The target is a thioredoxin family protein from Desertifilum.

Target sequence: MHLVVIKFSSLTCATCQQMSRFDRRLVEEMGLTMVDVKMQDTATYKQYRHILLAQYPRKVGMQWPTYLVCQFPIETYQILGEISGEQQPQTFQQQLQAILALPEA

Starting binder sequence: GPRRLSAEAVVAEFLREARRLGLKGADPQPLFEAFLRLFRERAEALGSPPLTSRERAEAMVSVVDFALNEDDQ

Backbone model:
């Protein structure tokens, strides 16, 4: 059982670039792995697309970047929480901590 | 206020035309930029507001899925 943060982002997204300055460091400091899925990297997106669409089955309501905090292995993944859009570093960290403090589903 | 142009409707129309023109498998970035230009031109003609950041992200997923042949049937 592994906890993975999947970041969905776009190369032309300014917010995605701002968040990239700190997001991986904060995720890794919490002992989690981050996978960065850029929409322009279609091979990688194809591998993770089904998880994004489980969160947004009608493709409505998402923002870049979208972080899905997941419990792996990927074959039986569970989405534990979602963070999206522009966050200050402290707010991003607090949201991650809140998701990880949730009781088991 | 002015009529709001539907981002969902415009991206669907754009991708139907892209399909008719045989653009499946195209690089999604130039394709998405072409969609953005079309939407801006129509929104300006109608006095409709620009895409929101959510609408922009939603359209990007649809364009990338089209380029991957993973679009909805």
């Amino acid at each position: 059982m592994h906890l993975v943060v999947i970041k969905f982002s776009s190369l032309t997204c300014a917010t995605c670039q701002q968040m990239s300055r700190f997001d991986r460091r904060l995720v890794e400091e919490m002992g989690l792995t981050m996978v960065d899925v850029k929409m322009q990297d279609t091979a990688t997106y194809k591998q993770y697309r089904h998880i994004l669409l489980a969160q947004y089955p009608r493709k409505v309501g998402m923002q870049w970047p979208t972080y899905l905090v997941c419990q792996f292995p990927i074959e039986t993944y569970q989405i534990l929480g979602e963070i999206s859009g522009e966050q200050q570093p402290q707010t991003f960290q607090q949201q991650l901590q809140a998701i990880l403090a949730l009781p088991e589903a | 206020g002015p009529r709001r142009l539907s981002a969902e409707a415009v991206v669907a129309e754009f991708l139907r035309e892209a399909r008719r023109l045989g653009l499946k498998g195209a690089d999604p970035q130039p394709l998405f930029e072409a969609f953005l230009r079309l939407f801006r031109e129509r929104a300006e003609a109608l006095g409709s507001p620009p895409l929101t950041s959510r609408e922009r992200a939603e359209a990007m997923v649809s364009v990338v899925d089209f380029a991957l042949n993973e679009d909805d049937q």

All structures and binding effects described here were predicted by computation, and none was measured.

The first variant, V61R, ranked far worse than the starting design. V61, on the binder's third helix, had packed against K59, M62 and W64 in a loop of the target, and with arginine there the complex could not be modelled with confidence. A long, positively charged side chain was probably a poor match for a largely nonpolar site bordered by a lysine.

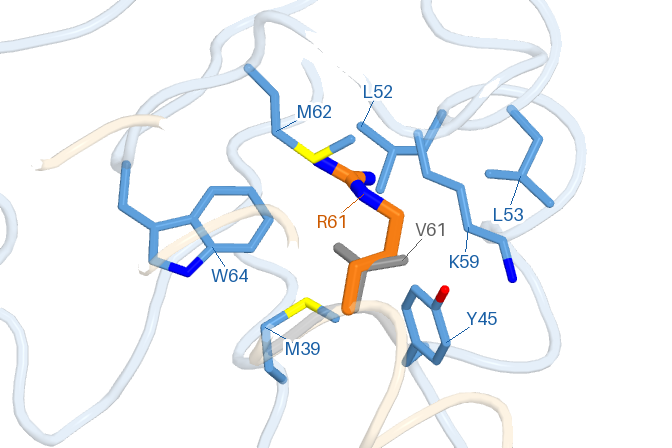
V61R overlaid on the earlier design's pose, with the old side chain in gray, the new one in orange and target residues, including K59, M62 and W64, in blue. Only one of the repeated predictions is pictured each time, with dashes for its possible hydrogen bonds; only those that persist from model to model count as bonds in the text.

R54Y, on the same helix, ranked better. The arginine had hydrogen-bonded to the backbone of target G61 and rested against Q63. Tyrosine gave up that backbone bond, but lay across G61, M62 and Q63 and hydrogen-bonded to Q63. A flat ring seemed to cover this loop better than a flexible charged chain, while still offering a polar group. This variant became the parent sequence, on which the following replacements were made.

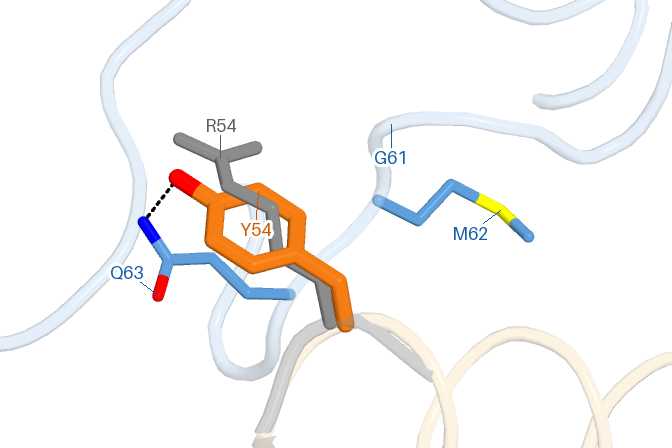
R54Y beside target G61, M62 and Q63.

With V64Y, the design ranked far worse than the parent sequence. The valine, also on helix 3, had packed against target M39 and Y45, whereas the tyrosine reached only Q40. The binder shifted, and its second helix lost the contacts of P28 with target T42 and of Q29 with target Q40. In this background, the larger ring apparently could not be accommodated without disturbing the rest of the interface.

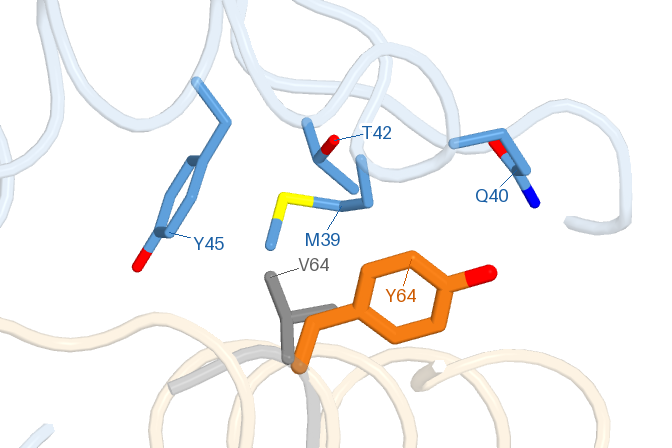
V64Y with target M39, Q40, T42 and Y45.

The helix 3 pair M60F and L68T ranked worse. At binder position 60, phenylalanine kept methionine's contact with target M39 and exchanged Q40 for S10. At position 68, threonine kept leucine's contact with target T42 but left Y45 for K46, to which it also made a backbone hydrogen bond. Elsewhere, binder E70 gained contact with K46, while binder S53 and A57 lost their hold on target Q63. The lost packing may have outweighed the gains, but the cost could not be assigned to either replacement.

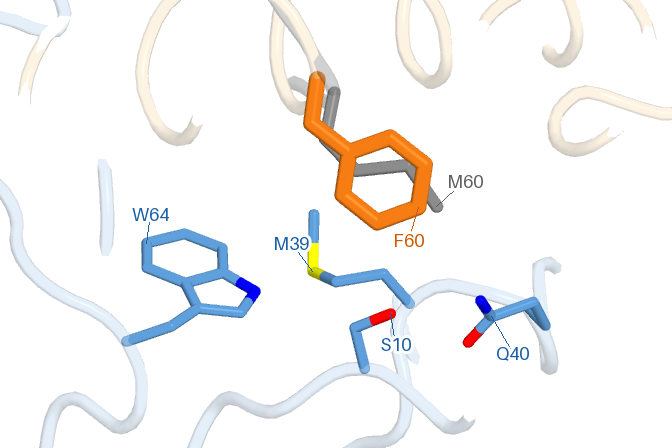
M60F with target S10, M39, Q40 and W64.

Combining L68N with E70K gave a variant that ranked far worse. L68 had packed on T42 and Y45 of a target helix, and E70, in the loop after the binder's third helix, had formed a salt bridge with target R49. Neither new residue made a lasting contact, and the binder adopted a different pose. Losing a nonpolar contact and placing a positive charge near an arginine were both plausible causes.

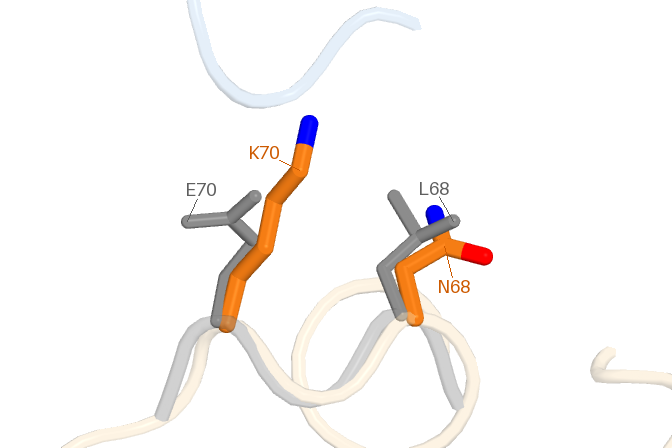
L68N and E70K, with the old binder overlaid on the new pose and no target residue near enough to draw.

S53Q ranked worse than the parent sequence. The serine, on helix 3, had hydrogen-bonded to target Q63, and glutamine preserved that interaction while adding some packing on the same residue. The contacts did not explain the decline.

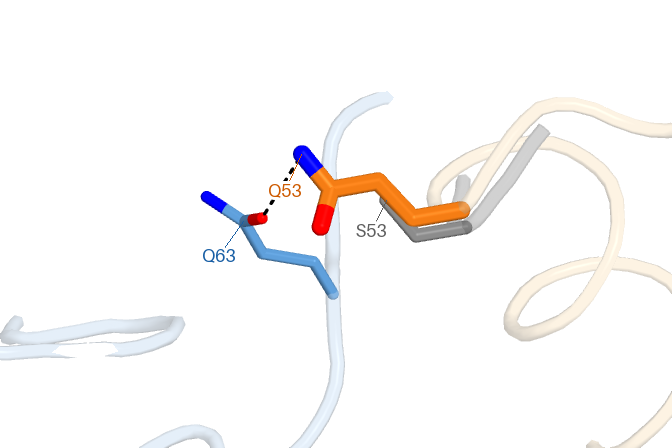
S53Q next to target Q63.

The variant carrying A57E and E58M ranked far worse. A57, on helix 3, had sat against target M62, Q63 and W64. Glutamate kept only W64 of these, reaching instead to touch C13 and hydrogen-bond to S10 and T12. Next door, methionine packed on target K59 and M62, replacing E58's contact with V60 and its bond to the G61 backbone. Binder Q29 also let go of target Q40, and binder S53 of target Q63. The new hydrogen bonds evidently did not make up for what the pair disrupted.

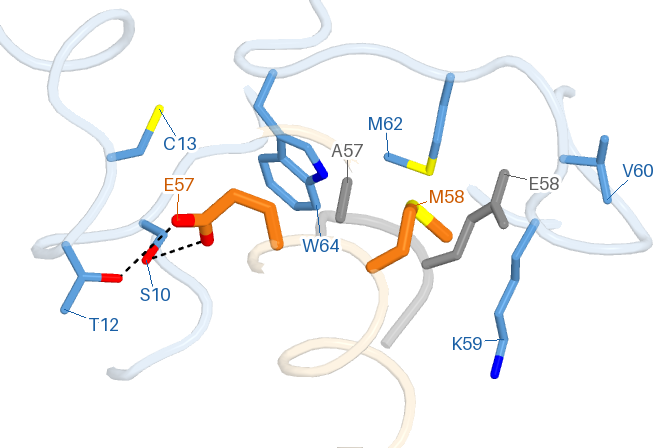
A57E and E58M among target S10, T12, C13, K59, V60, M62 and W64.

Y54S ranked far worse, and no reliable pose emerged for it. Serine retained a hydroxyl group, but had neither the reach nor the surface of the tyrosine that had covered target G61, M62 and Q63. This supported the idea that the body of the side chain mattered here, and that a hydroxyl alone was insufficient.

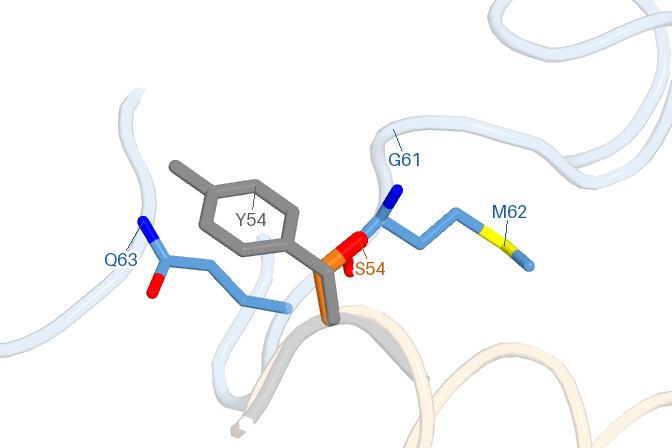
Y54S overlaid on the earlier design's pose, with target G61, M62 and Q63.

The replacement A57S also ranked far worse, leaving the binder's placement uncertain. Serine is scarcely larger than the alanine that had fitted against target M62, Q63 and W64, so bulk alone was an unlikely explanation. The hydroxyl may have been unwelcome in that close contact, and serine also supports a helix less well than alanine.

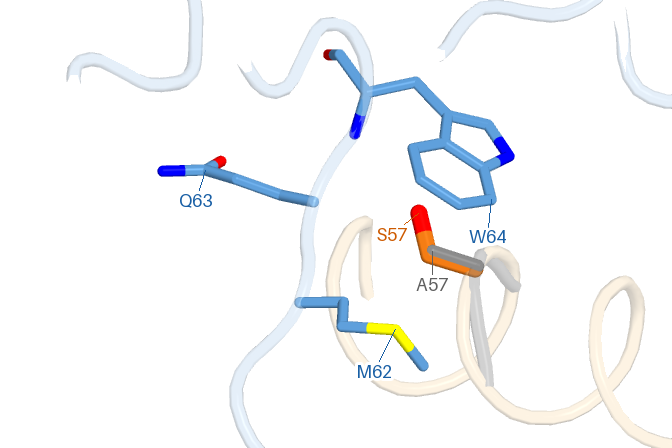
A57S overlaid on the earlier design's pose, with target M62, Q63 and W64.

Shortening the binder's loop glutamate with E70D made the design rank worse. E70 had packed against target R49 and formed a salt bridge with it, while aspartate held no consistent contact with the target. Since the charge was unchanged, the extra methylene of glutamate was probably needed to reach the arginine.

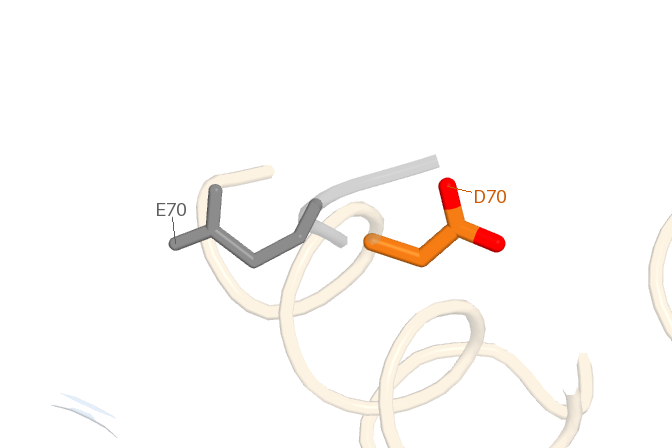
E70D, with the old binder overlaid on the new pose and no target residue near enough to draw.

M60E ranked better than the parent sequence. Methionine had packed on target M39 and Q40, and glutamate kept the M39 contact while hydrogen-bonding to target S10 and W64. Its methylenes could presumably do some of methionine's packing, with the carboxylate satisfying polar groups that methionine had left unused. The gain came even though binder E58 lost its contacts with target V60 and G61. The parent sequence now carried R54Y and M60E.

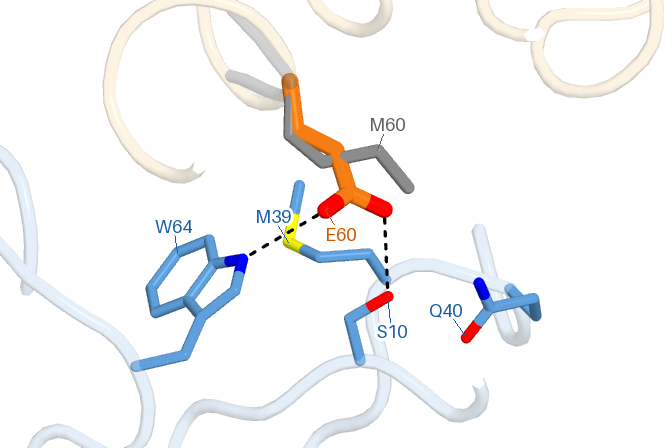
M60E with target S10, M39, Q40 and W64.

On this background, A57D ranked far worse. Aspartate still touched target Q63 and W64 and added a hydrogen bond to the W64 backbone, but lost alanine's packing on M62. Binder E58 regained its contacts with target V60 and G61, which did not rescue the variant. The cost of burying a charge against the loop, close to the binder's own E60, may have exceeded the value of the new bond.

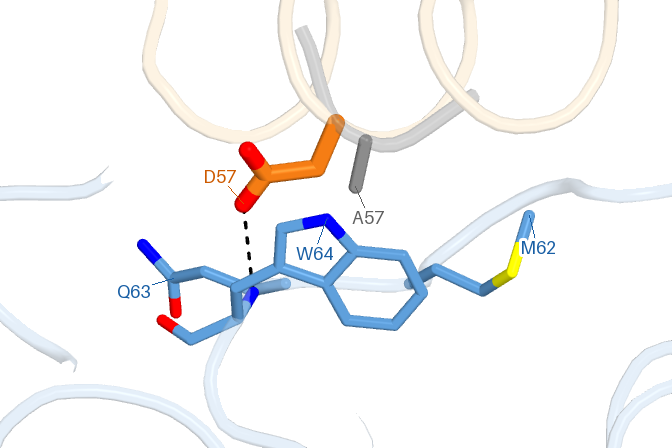
A57D against target M62, Q63 and W64.

Introduced together, R56Y and A57W ranked worse. R56, on helix 3, had hydrogen-bonded to target T12, which the tyrosine only grazed. Tryptophan at position 57 packed on target C13, Q63 and W64, but no longer on M62. Binder E58 picked up contacts with target V60, G61 and M62, while the hydrogen bonds from binder Y54 to Q63 and from binder E60 to W64 disappeared. The large indole may have pushed its neighbours out of position, although the two replacements were not separated.

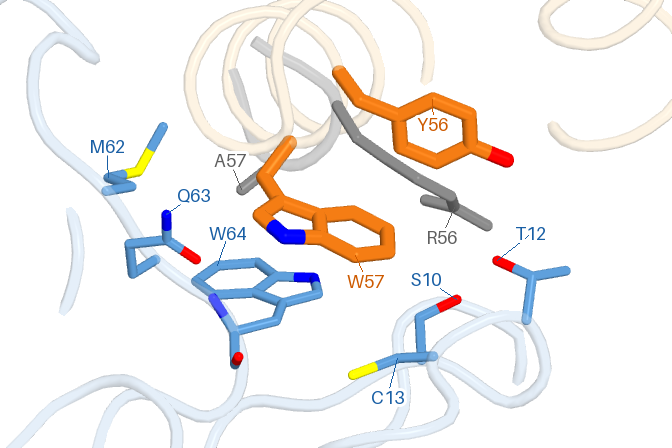
R56Y and A57W with target S10, T12, C13, M62, Q63 and W64.

R56F left the ranking essentially unchanged, and the parent sequence was kept. Phenylalanine traded arginine's hydrogen bond to target T12 for packing against target W64. Either the two interactions were of similar value, or this position contributed little to predicted binding.

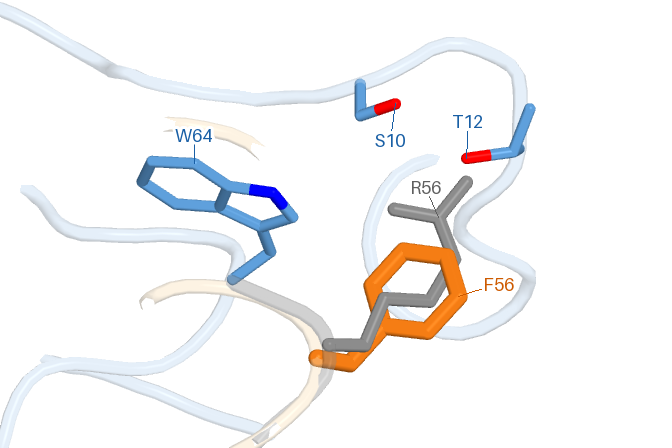
R56F near target S10, T12 and W64.

With A57L, the design ranked far worse. Of alanine's partners on the target, M62, Q63 and W64, leucine retained only W64, and the binder shifted. Binder S53 lost its bond to target Q63, Y54 its packing on target G61, and E60 its bond to target W64. Since leucine is nonpolar and well suited to helices, its size was the likely problem, holding helix 3 away from the loop.

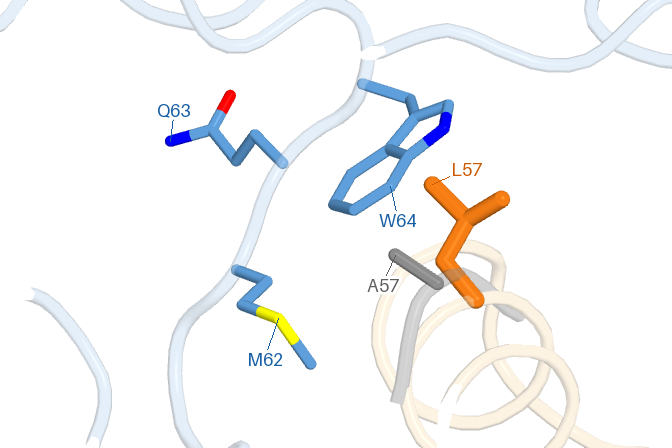
A57L against target M62, Q63 and W64.

S53Q, tried again now that E60 was present, ranked about the same as the parent sequence and was not retained. As before, glutamine kept serine's hydrogen bond to target Q63 and added packing there. In neither background did the additional contact bring a benefit.

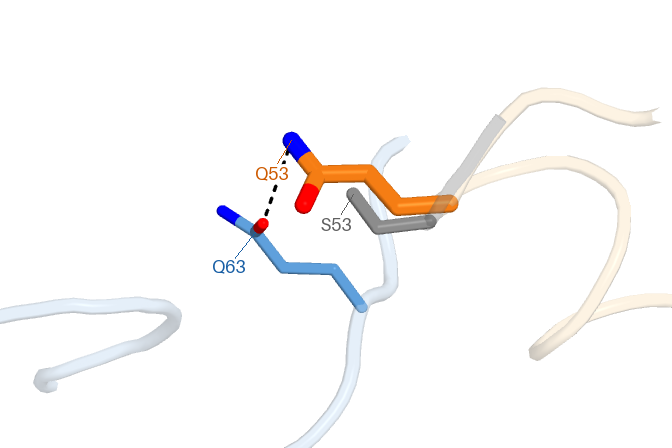
S53Q beside target Q63.

E60N ranked far worse, and the prediction did not settle on a trustworthy arrangement. Glutamate had linked target S10 and W64 while resting on M39. Asparagine can form hydrogen bonds, but it is shorter, uncharged and less favorable in a helix. Because neutral methionine had supported a pose here, loss of charge was unlikely to be the whole explanation, and reach probably mattered too.

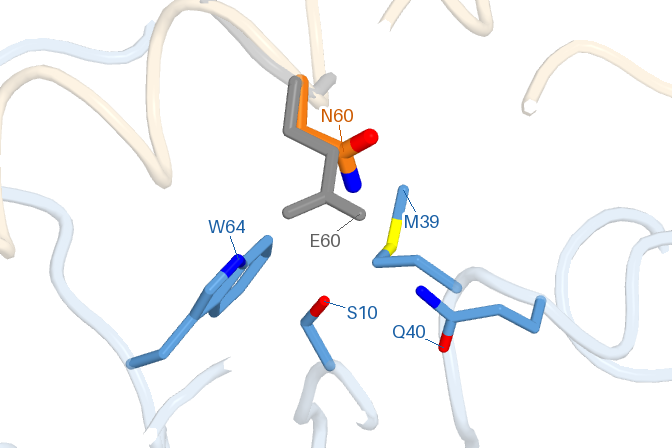
E60N overlaid on the earlier design's pose, with target S10, M39, Q40 and W64.

The helix 3 pair S62N and V64Y ranked better and became the parent sequence. Asparagine hydrogen-bonded to target K59, as serine had. Tyrosine kept valine's packing on target M39 and exchanged Y45 for T42, in contrast to the earlier V64Y variant, where it had touched only Q40 and the binder had moved. The two variants differed at binder positions 60 and 62, so E60, N62 or both may have allowed the ring to settle. Neither new replacement could be credited alone for the gain.

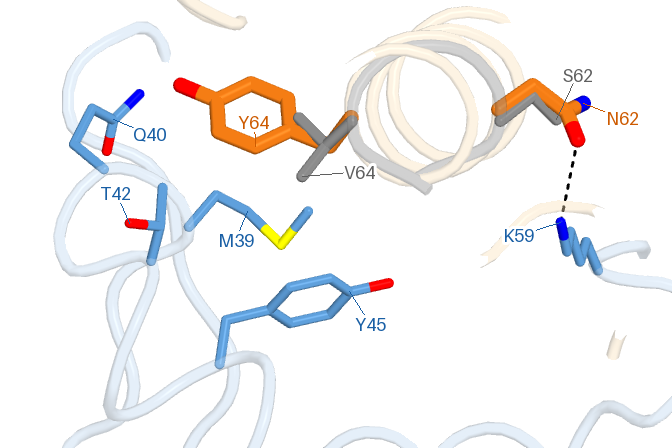
S62N and V64Y with target M39, Q40, T42, Y45 and K59.

This was the best design of the run. Carrying R54Y, M60E, S62N and V64Y, it ranked far better than the starting design, and its interface was predicted with confidence.

Final binder sequence: GPRRLSAEAVVAEFLREARRLGLKGADPQPLFEAFLRLFRERAEALGSPPLTSYERAEAEVNVYDFALNEDDQ

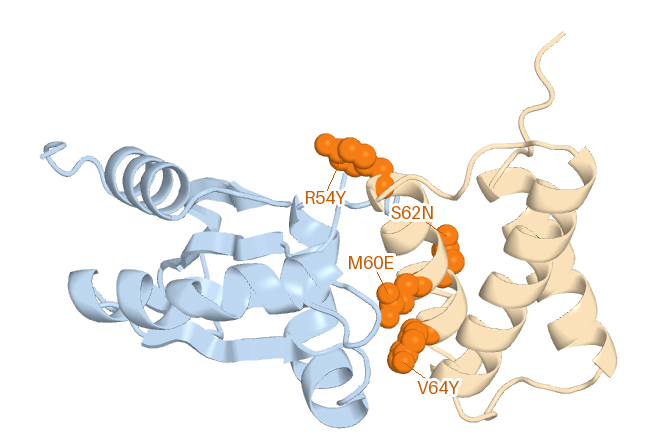
The whole final complex, with the target in pale blue, the binder in pale orange and the side chains that differ from the start as orange spheres.

Overall, the predictions favored a binder whose third helix lay close against the target loop from K59 to W64. That fit called for alanine at binder position 57 and a compact nonpolar residue, valine, at 61, both facing target M62 and W64. Beside them, the preferred residues were a tyrosine at 54 to cover target G61 to Q63, and a glutamate at 60 to rest on target M39 and hydrogen-bond to S10 and W64.

Farther along, the favored design placed L68 against target T42, Y45 and K46, and met the target's positive charges with acids: D65 for R49 and K59, and E70 for R49. Binder Q29, S53 and N62 supplied hydrogen bonds to target Q40, Q63 and K59, respectively, though Q29 and D65 were never varied. Position 56 accepted either arginine or phenylalanine, while tyrosine at 64 was favored only in the company of E60 and N62.

The predictions argued against larger or more polar residues at binder position 57, arginine at 61, and short side chains at 54, 60 or 70. They also disfavored giving up the leucine at 68 and the acid at 70 together. New contacts generally did not help when they came at the expense of the close fit between helix 3 and the target loop.